# Substitutions in a nanobody directed at an Acidianus transferase

The target is a transferase from Acidianus, or possibly one domain of it.

Target sequence: MDGKIPLEGEVYLDGEKVDARLFLHVKGYNRARVTHVDIEGEKIKGLIKPRHSVYPLVNWKNNSVEIDIGEHKLKVIIPSLPLDFSSNLYVGGKGKGLFIGFHKEQLRVLEDVARKIGVEPISRSKK

Starting nanobody sequence: EVQLVESGGGVVQPGGSLRLSCVASRISYKLPSIAWYRQTPGNQRDWLATILSSGKAIYADSVKGRFTVSRDNAKNTVYLQMNSLRPEDTALYYCRDLLYDYWGQGTLVTVSS

The two are predicted to dock like this:
Amino acid sequence: MDGKIPLEGEVYLDGEKVDARLFLHVKGYNRARVTHVDIEGEKIKGLIKPRHSVYPLVNWKNNSVEIDIGEHKLKVIIPSLPLDFSSNLYVGGKGKGLFIGFHKEQLRVLEDVARKIGVEPISRSKK
Amino acid sequence: EVQLVESGGGVVQPGGSLRLSCVASRISYKLPSIAWYRQTPGNQRDWLATILSSGKAIYADSVKGRFTVSRDNAKNTVYLQMNSLRPEDTALYYCRDLLYDYWGQGTLVTVSS
Repeated sequence: MDGKIPLEGEVYLDGEKVDARLFLHVKGYNRARVTHVDIEGEKIKGLIKPRHSVYPLVNWKNNSVEIDIGEHKLKVIIPSLPLDFSSNLYVGGKGKGLFIGFHKEQLRVLEDVARKIGVEPISRSKK
Repeated sequence: EVQLVESGGGVVQPGGSLRLSCVASRISYKLPSIAWYRQTPGNQRDWLATILSSGKAIYADSVKGRFTVSRDNAKNTVYLQMNSLRPEDTALYYCRDLLYDYWGQGTLVTVSS
């Protein structure tokens, strides 16, 4: 999987801030095709075993995401992703944490954000 | 129960500045990440800026360079400094606790030409 775009944010597990890294996964030469969001962290990787998945309700209120995984409540703050939806999504375990899959309509919005990040802030400031 | 109260709104001429405050009271936990939004009649609330609990600030493109968000954790307060105000900045401004989704009641900013 080529292309990880780091995202600024914070992750809370059961009300407690945990160390985590957030990434937007993109495909294609121009990074225009979003596939999923990764959440990596030592306290995150134990929530779902690798190659296992759940189908929880994901509640995305602008910059804040709430996901119940078993008895745990995961709150993810991602200011650059102002989505609005509530939907059951595929959430799978990975070796370093978990990933959130999306339906086609959410992916279109995420791809618009990815294009803005790749066009505006990076190219202007590098001279 | 946590209560967020915005203040500092008012009437200002184009090109002017205002500083908004968001004060959290009855809070039993460390002030988390706070975001600012605004709403005009008939429209959904627009995200403006977020200040993370670390102090790092992230801005929407529409306000970048004009608005600055900051926090004073000792006072459980977040500020929004708004400079170079334009008539299209006229709105009701809200802060939001991003951990538990508490909202303030809003403070009105009017930029009249």

All structures and outcomes below are computed predictions, plausible but unconfirmed by measurement.

## S53Y and L99G

In the starting binder, S53 in CDR2 hydrogen-bonds to target E10 and K17, while L99 in CDR3 rests against target Y12 and K75. The candidate carrying S53Y and L99G is predicted to bind much more weakly, so the starting design remains the incumbent, the best design so far. No reliable pose emerges. Tyrosine may crowd a small polar site, and glycine removes a nonpolar contact surface.

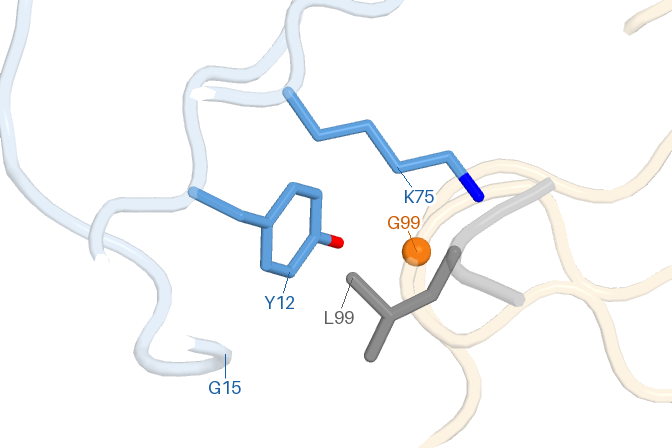
L99G beside target Y12, G15 and K75, with the old side chain gray, the new residue orange and the target blue. Dashes in these pictures mark polar contacts in a single prediction; the text goes by what most predictions agree on, which may be fewer bonds.

## T50M and I58N

T50M and I58N alter CDR2 residues that both touch target P79. Predicted binding is far weaker than the incumbent's. M50 reaches target N63 as well as P79, and N58 hydrogen-bonds to the P79 backbone, but the binder's framework W47 loses contact with that proline. The added bond may be poor compensation for disturbed nonpolar packing.

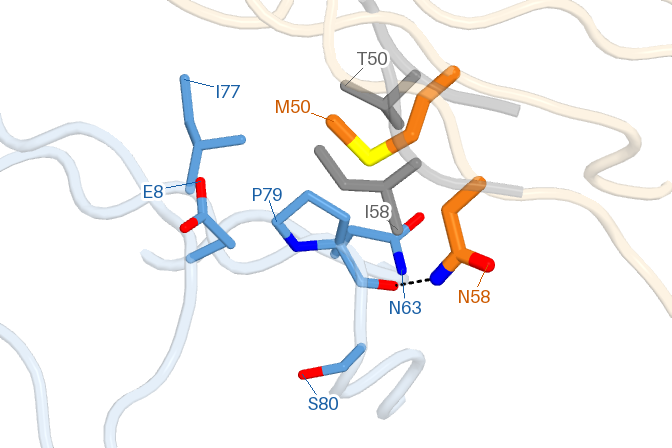
T50M and I58N near target N63, P79 and S80.

## S53G and Y100R

S53G removes the hydroxyl facing target E10 and K17, and Y100R replaces a CDR3 tyrosine that only grazes target G15. This candidate is predicted to bind much more weakly. Its placement is uncertain, but losing the hydroxyl's hydrogen bonds is a plausible cost.

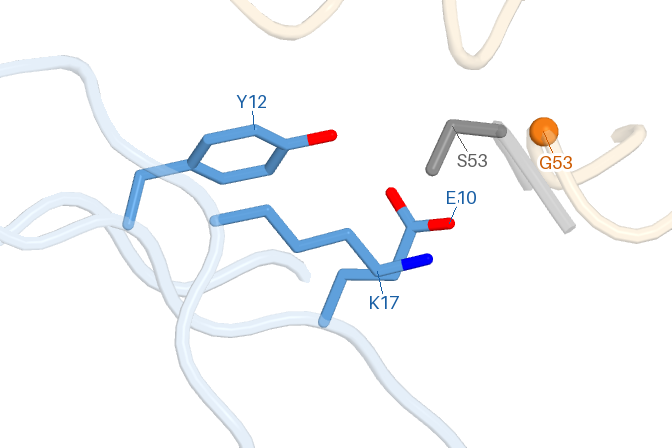
S53G with target E10, Y12 and K17.

## L98R and D101E

In CDR3, L98 touches target I77 and hydrogen-bonds through its backbone to target S64, while D101 forms a salt bridge with target K75. Together, L98R and D101E greatly weaken predicted binding. There is no dependable pose to inspect. Arginine may be unwelcome near the target's lysines, and the longer glutamate may misalign the salt bridge.

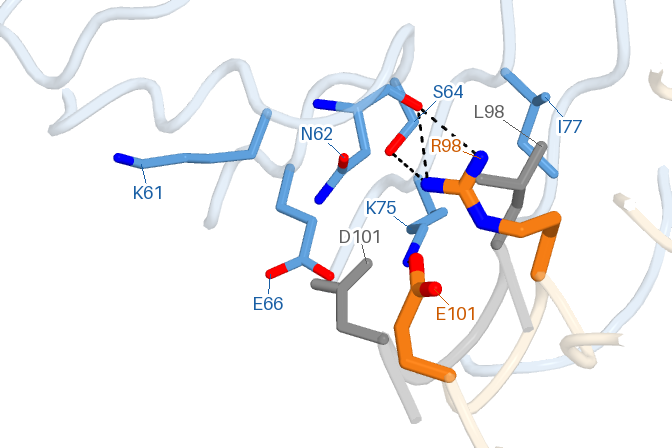
L98R and D101E among target K61, S64, E66, K75 and I77.

## L52K and L98E

L52K places a charge where a CDR2 leucine lies against target G9 and E10, and L98E places another beside target I77. The nanobody is expected to bind far more weakly. It cannot be positioned with confidence, though burying long, charged side chains in place of leucines could be costly.

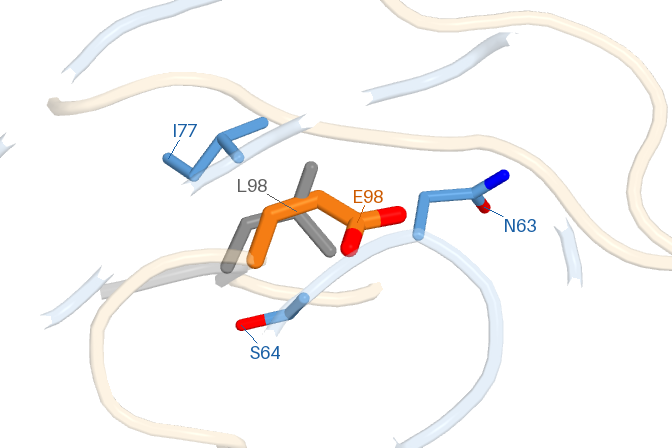
L98E, overlaid on the incumbent's pose, near target N63, S64 and I77.

## S54A, L99I and Y100W

The backbone of binder S54 hydrogen-bonds to target E10, L99 contacts target Y12 and K75, and Y100 skims target G15. With S54A, L99I and Y100W, modelled binding is much weaker. No trustworthy pose explains why. The substitutions look conservative, but isoleucine branches closer to the backbone and tryptophan is bulkier, so either might distort CDR3.

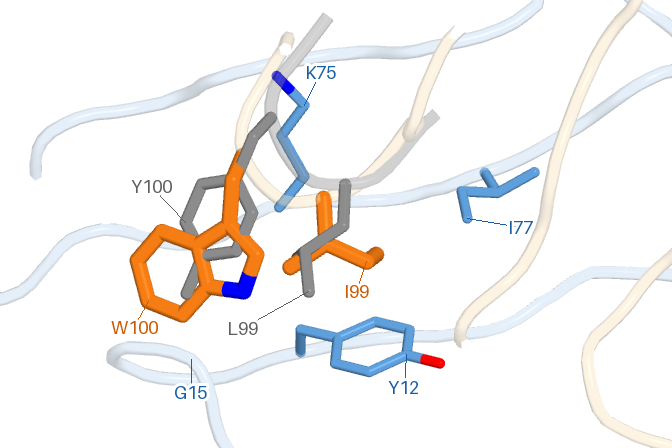
L99I and Y100W beside target Y12, G15 and K75.

## S33A, L52P and S53D

S33A, L52P and S53D all surround target E10. Binder S33, in CDR1, hydrogen-bonds to it and touches target I77, while L52 leans on the glutamate and S53 bonds to it. The candidate is predicted to bind far more weakly, and its pose is unresolved. Exchanging hydroxyl donors for a methyl group and a like charge probably suits E10 poorly, and proline may reshape CDR2.

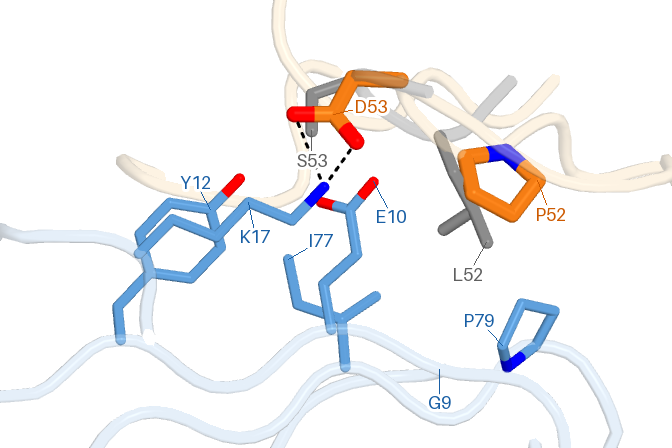
S53D and L52P near target G9, E10 and K17.

## S33P and S53T

S33P and S53T replace the serines whose side chains hydrogen-bond to target E10. This candidate is predicted to bind much more tightly and becomes the incumbent, carrying both substitutions forward. P33 gives up its hydrogen bond but nestles against target E10, Y12 and I77. T53 preserves the bonds to target E10 and K17 and adds packing against E10, although binder S54 loses its backbone bond. Proline plausibly fills a partly nonpolar patch while stiffening CDR1, but neither substitution is tested alone.

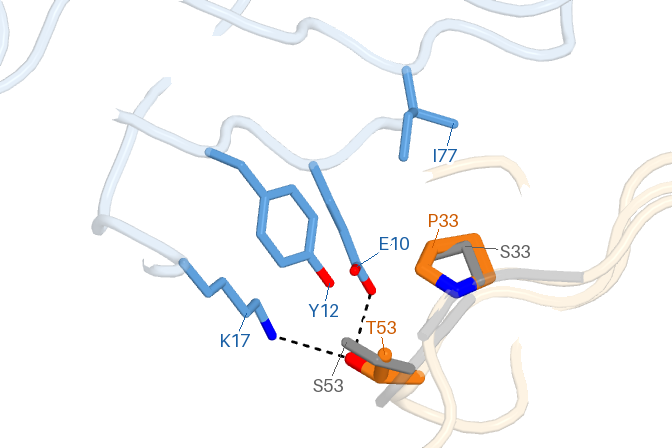
S53T and S33P with target E10, Y12, K17 and I77.

## S54Y, K56H and I58L

In the incumbent's CDR2, S54 now only brushes target E10, K56 touches target E8, and I58 meets target P79. The combination of S54Y, K56H and I58L is predicted to bind more weakly. Y54 hydrogen-bonds to target E8, H56 stays against that glutamate, and L58 extends to target S80. However, framework Y37 loses its bond to target N63, and W47 parts from target P79. These losses may outweigh the gains.

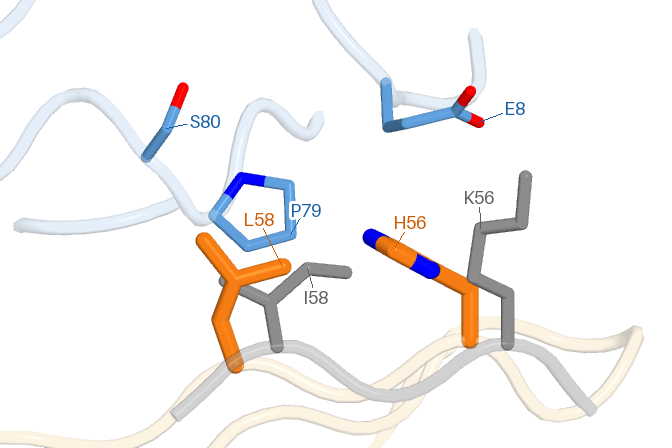
I58L and K56H beside target E8, P79 and S80.

## P33S, K56R and I58S

P33S removes the ring lying against target E10, Y12 and I77, while K56R and I58S change the residues touching target E8 and P79, respectively. Predicted binding weakens sharply. S33 recovers its bond to target E10 but leaves Y12, R56 forms a salt bridge with target E8, and S58 scarcely reaches target P79. The polar gains apparently cannot repay the lost packing.

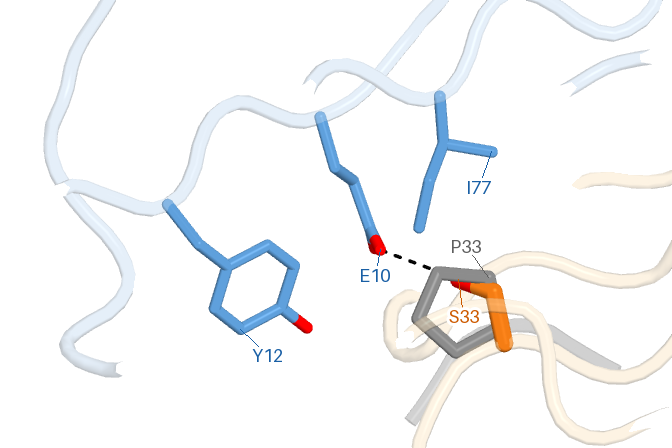
P33S with target E10, Y12 and I77.

## P32K and L98F

Binder P32, in CDR1, has marginal contact with target Y12, and L98 sits against target I77. After P32K and L98F, the candidate is expected to bind much more weakly. K32 remains peripheral, while F98 spreads across target N63, S64 and I77. Binder P33 loses contact with target E10 and I77, suggesting that the aromatic ring gains room at a neighbor's expense.

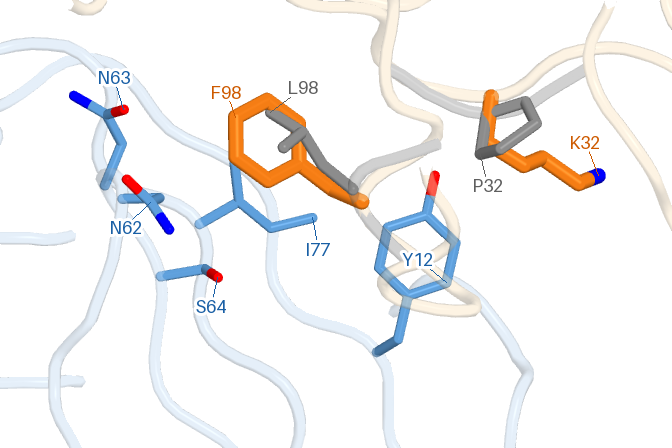
L98F and P32K near target Y12, N63, S64 and I77.

## T53S, K56R and L98D

T53S restores serine at the site bonded to target E10 and K17, K56R replaces the lysine against target E8, and L98D replaces the leucine against target I77. The resulting nanobody is predicted to bind more tightly and takes over as incumbent, with all three substitutions and P33. S53 keeps the hydrogen bonds, R56 forms a salt bridge with target E8, and D98 still touches target I77. Binder S54 regains its backbone bond to target E10. Framework Y37 and W47 lose their bonds to target N63, with Y37 turning to the backbone of target N62.

The salt bridge is a plausible contributor, but K56R is not isolated and also appears in an earlier candidate with much weaker predicted binding.

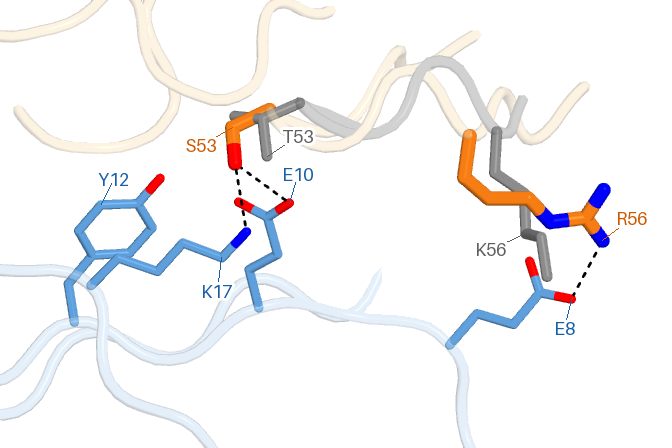
T53S and K56R beside target E8, E10 and K17.

## P33L, S54M and L99A

P33L, S54M and L99A alter the proline against target E10, Y12 and I77, the serine whose backbone bonds to target E10, and the leucine against target Y12 and K75. The candidate is predicted to bind more weakly. Its pose shifts: L33 meets target Y12, K75 and I77, M54 reaches target E8, and A99 trades target K75 for G15. Binder W47 and T50 both leave target P79, which may account for part of the decline.

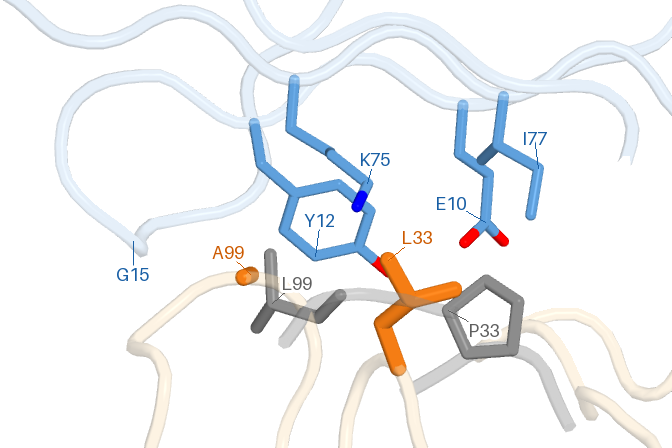
P33L and L99A among target Y12, G15, K75 and I77.

## R96K and L99F

R96 in CDR3 touches target N62 and hydrogen-bonds to its backbone, though it lies near the like-charged target K75. L99 covers target Y12 and K75. R96K and L99F make computed binding far weaker. F99 retains the leucine's contacts, whereas K96 hardly reaches target N62. Lysine may lack the reach and bonding geometry of arginine, although a cost from phenylalanine cannot be excluded.

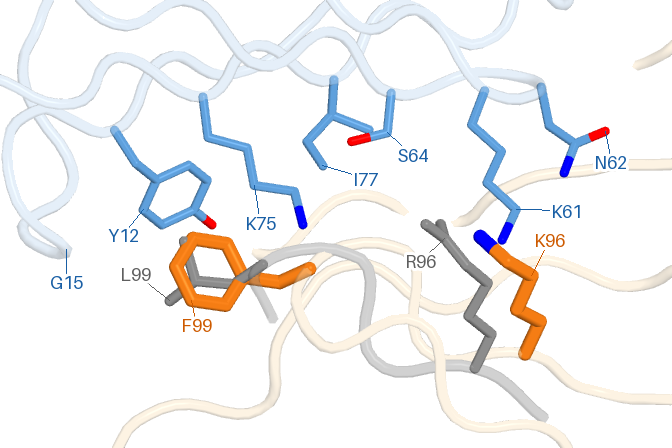
L99F and R96K near target Y12, N62 and K75.

## S28D, P33S and I58S

S28D changes a CDR1 residue without stable target contact. P33S removes the ring against target E10, Y12 and I77, and I58S shortens a side chain now touching target E8 and P79. This candidate is predicted to bind much more weakly. D28 stays unengaged, S33 keeps only target I77, and S58 only target P79. As before with this pair of serines, reduced packing is the likely cause.

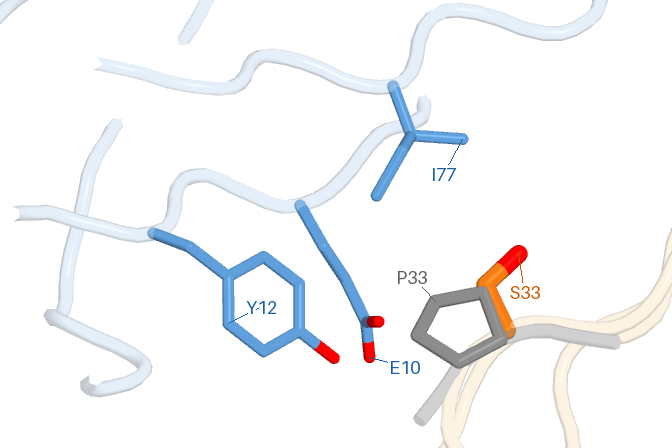
P33S beside target E10, Y12 and I77.

## L52R, R56N and L99P

Binder L52 contacts target G9 and E10, R56 pairs with target E8, and L99 touches target Y12 and K75, with a backbone bond to the latter. Introducing L52R, R56N and L99P greatly weakens predicted binding and leaves no credible pose. Asparagine cannot form the salt bridge, proline may disrupt the backbone bond, and arginine may fit poorly in leucine's place.

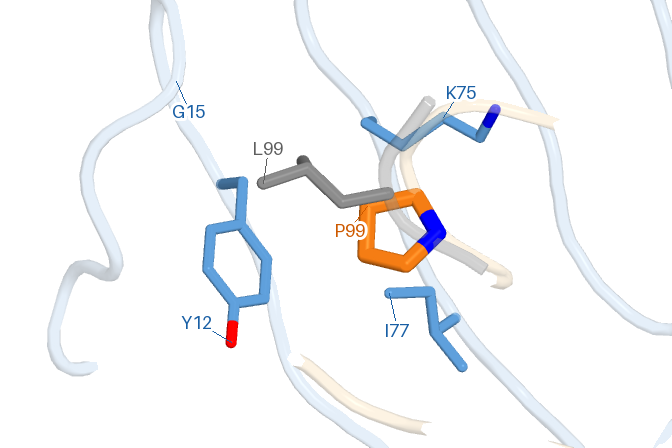
L99P, overlaid on the incumbent's pose, near target Y12, G15 and K75.

## T50V and I58N

T50V and I58N replace the CDR2 residues against target P79, of which I58 also touches target E8. Much weaker binding is predicted. V50 contacts target N63 and P79, and N58 bonds to the P79 backbone, but binder W47 separates from that proline. Both candidates containing N58 share this loss, hinting that asparagine disturbs the cluster, though both also change position 50.

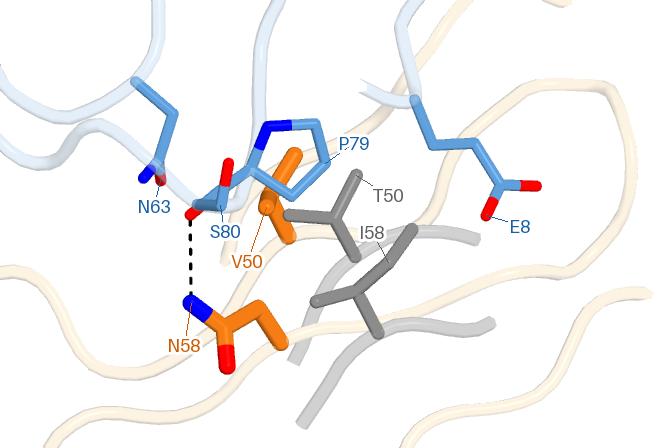
I58N and T50V with target E8, N63 and P79.

## L52I and L99S

L52I changes the branching of the leucine against target G9 and E10, and L99S puts a small polar residue where leucine meets target Y12 and K75. The candidate is predicted to bind far more weakly, and the incumbent stands. Without a reliable pose, lost nonpolar contact at position 99 is only a possible explanation.

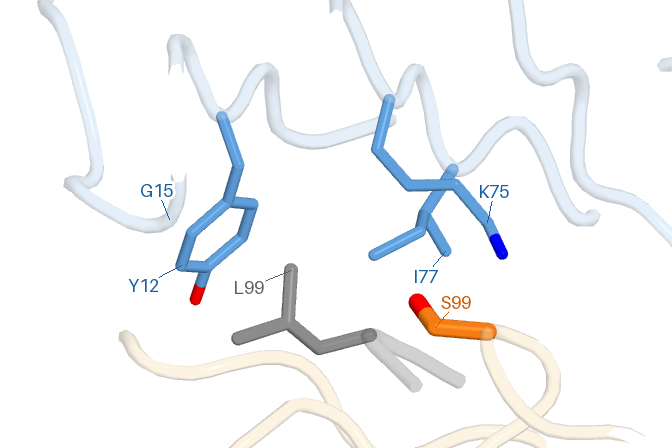
L99S, overlaid on the incumbent's pose, beside target Y12, G15 and K75.

## S33P, K56R and L98D in the final design

The best design overall differs from the start by S33P, K56R and L98D. It is predicted to bind much more tightly than the starting nanobody, through a confidently modelled interface.

Final sequence: EVQLVESGGGVVQPGGSLRLSCVASRISYKLPPIAWYRQTPGNQRDWLATILSSGRAIYADSVKGRFTVSRDNAKNTVYLQMNSLRPEDTALYYCRDDLYDYWGQGTLVTVSS

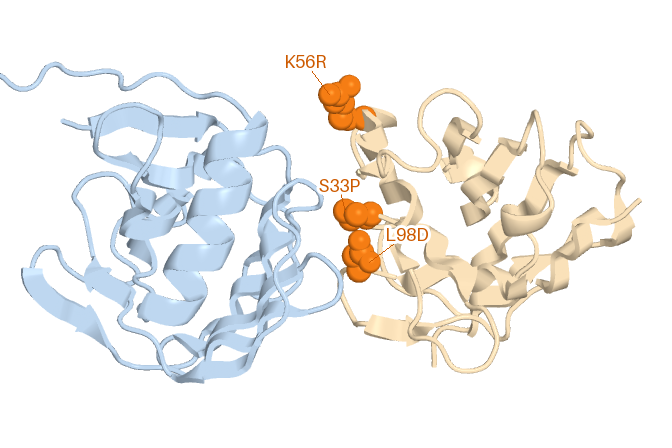
The final complex, with the target pale blue, the binder pale orange and the side chains from S33P, K56R and L98D as orange spheres.

Because every candidate combines substitutions, preferences at single positions remain inferences. The predictions favor close nonpolar packing: binder P33 against target Y12 and I77, L99 against target Y12 and K75, L52 against target G9 and E10, and W47, T50 and I58 around target P79.

The favored polar contacts come from a small hydroxyl residue at binder position 53 for target E10 and K17, arginine at 56 for target E8, Y37 and R96 for target N62, and aspartate at 101 for target K75. Binder position 98 accommodates leucine or the similarly shaped aspartate beside target I77.

The predictions argue against longer or bulkier residues at 98, against losing the small hydroxyl side chain at 53, and against replacing the leucines at 52 and 99. They also disfavor giving up packing at binder positions 33 and 58, even when a new hydrogen bond comes in exchange.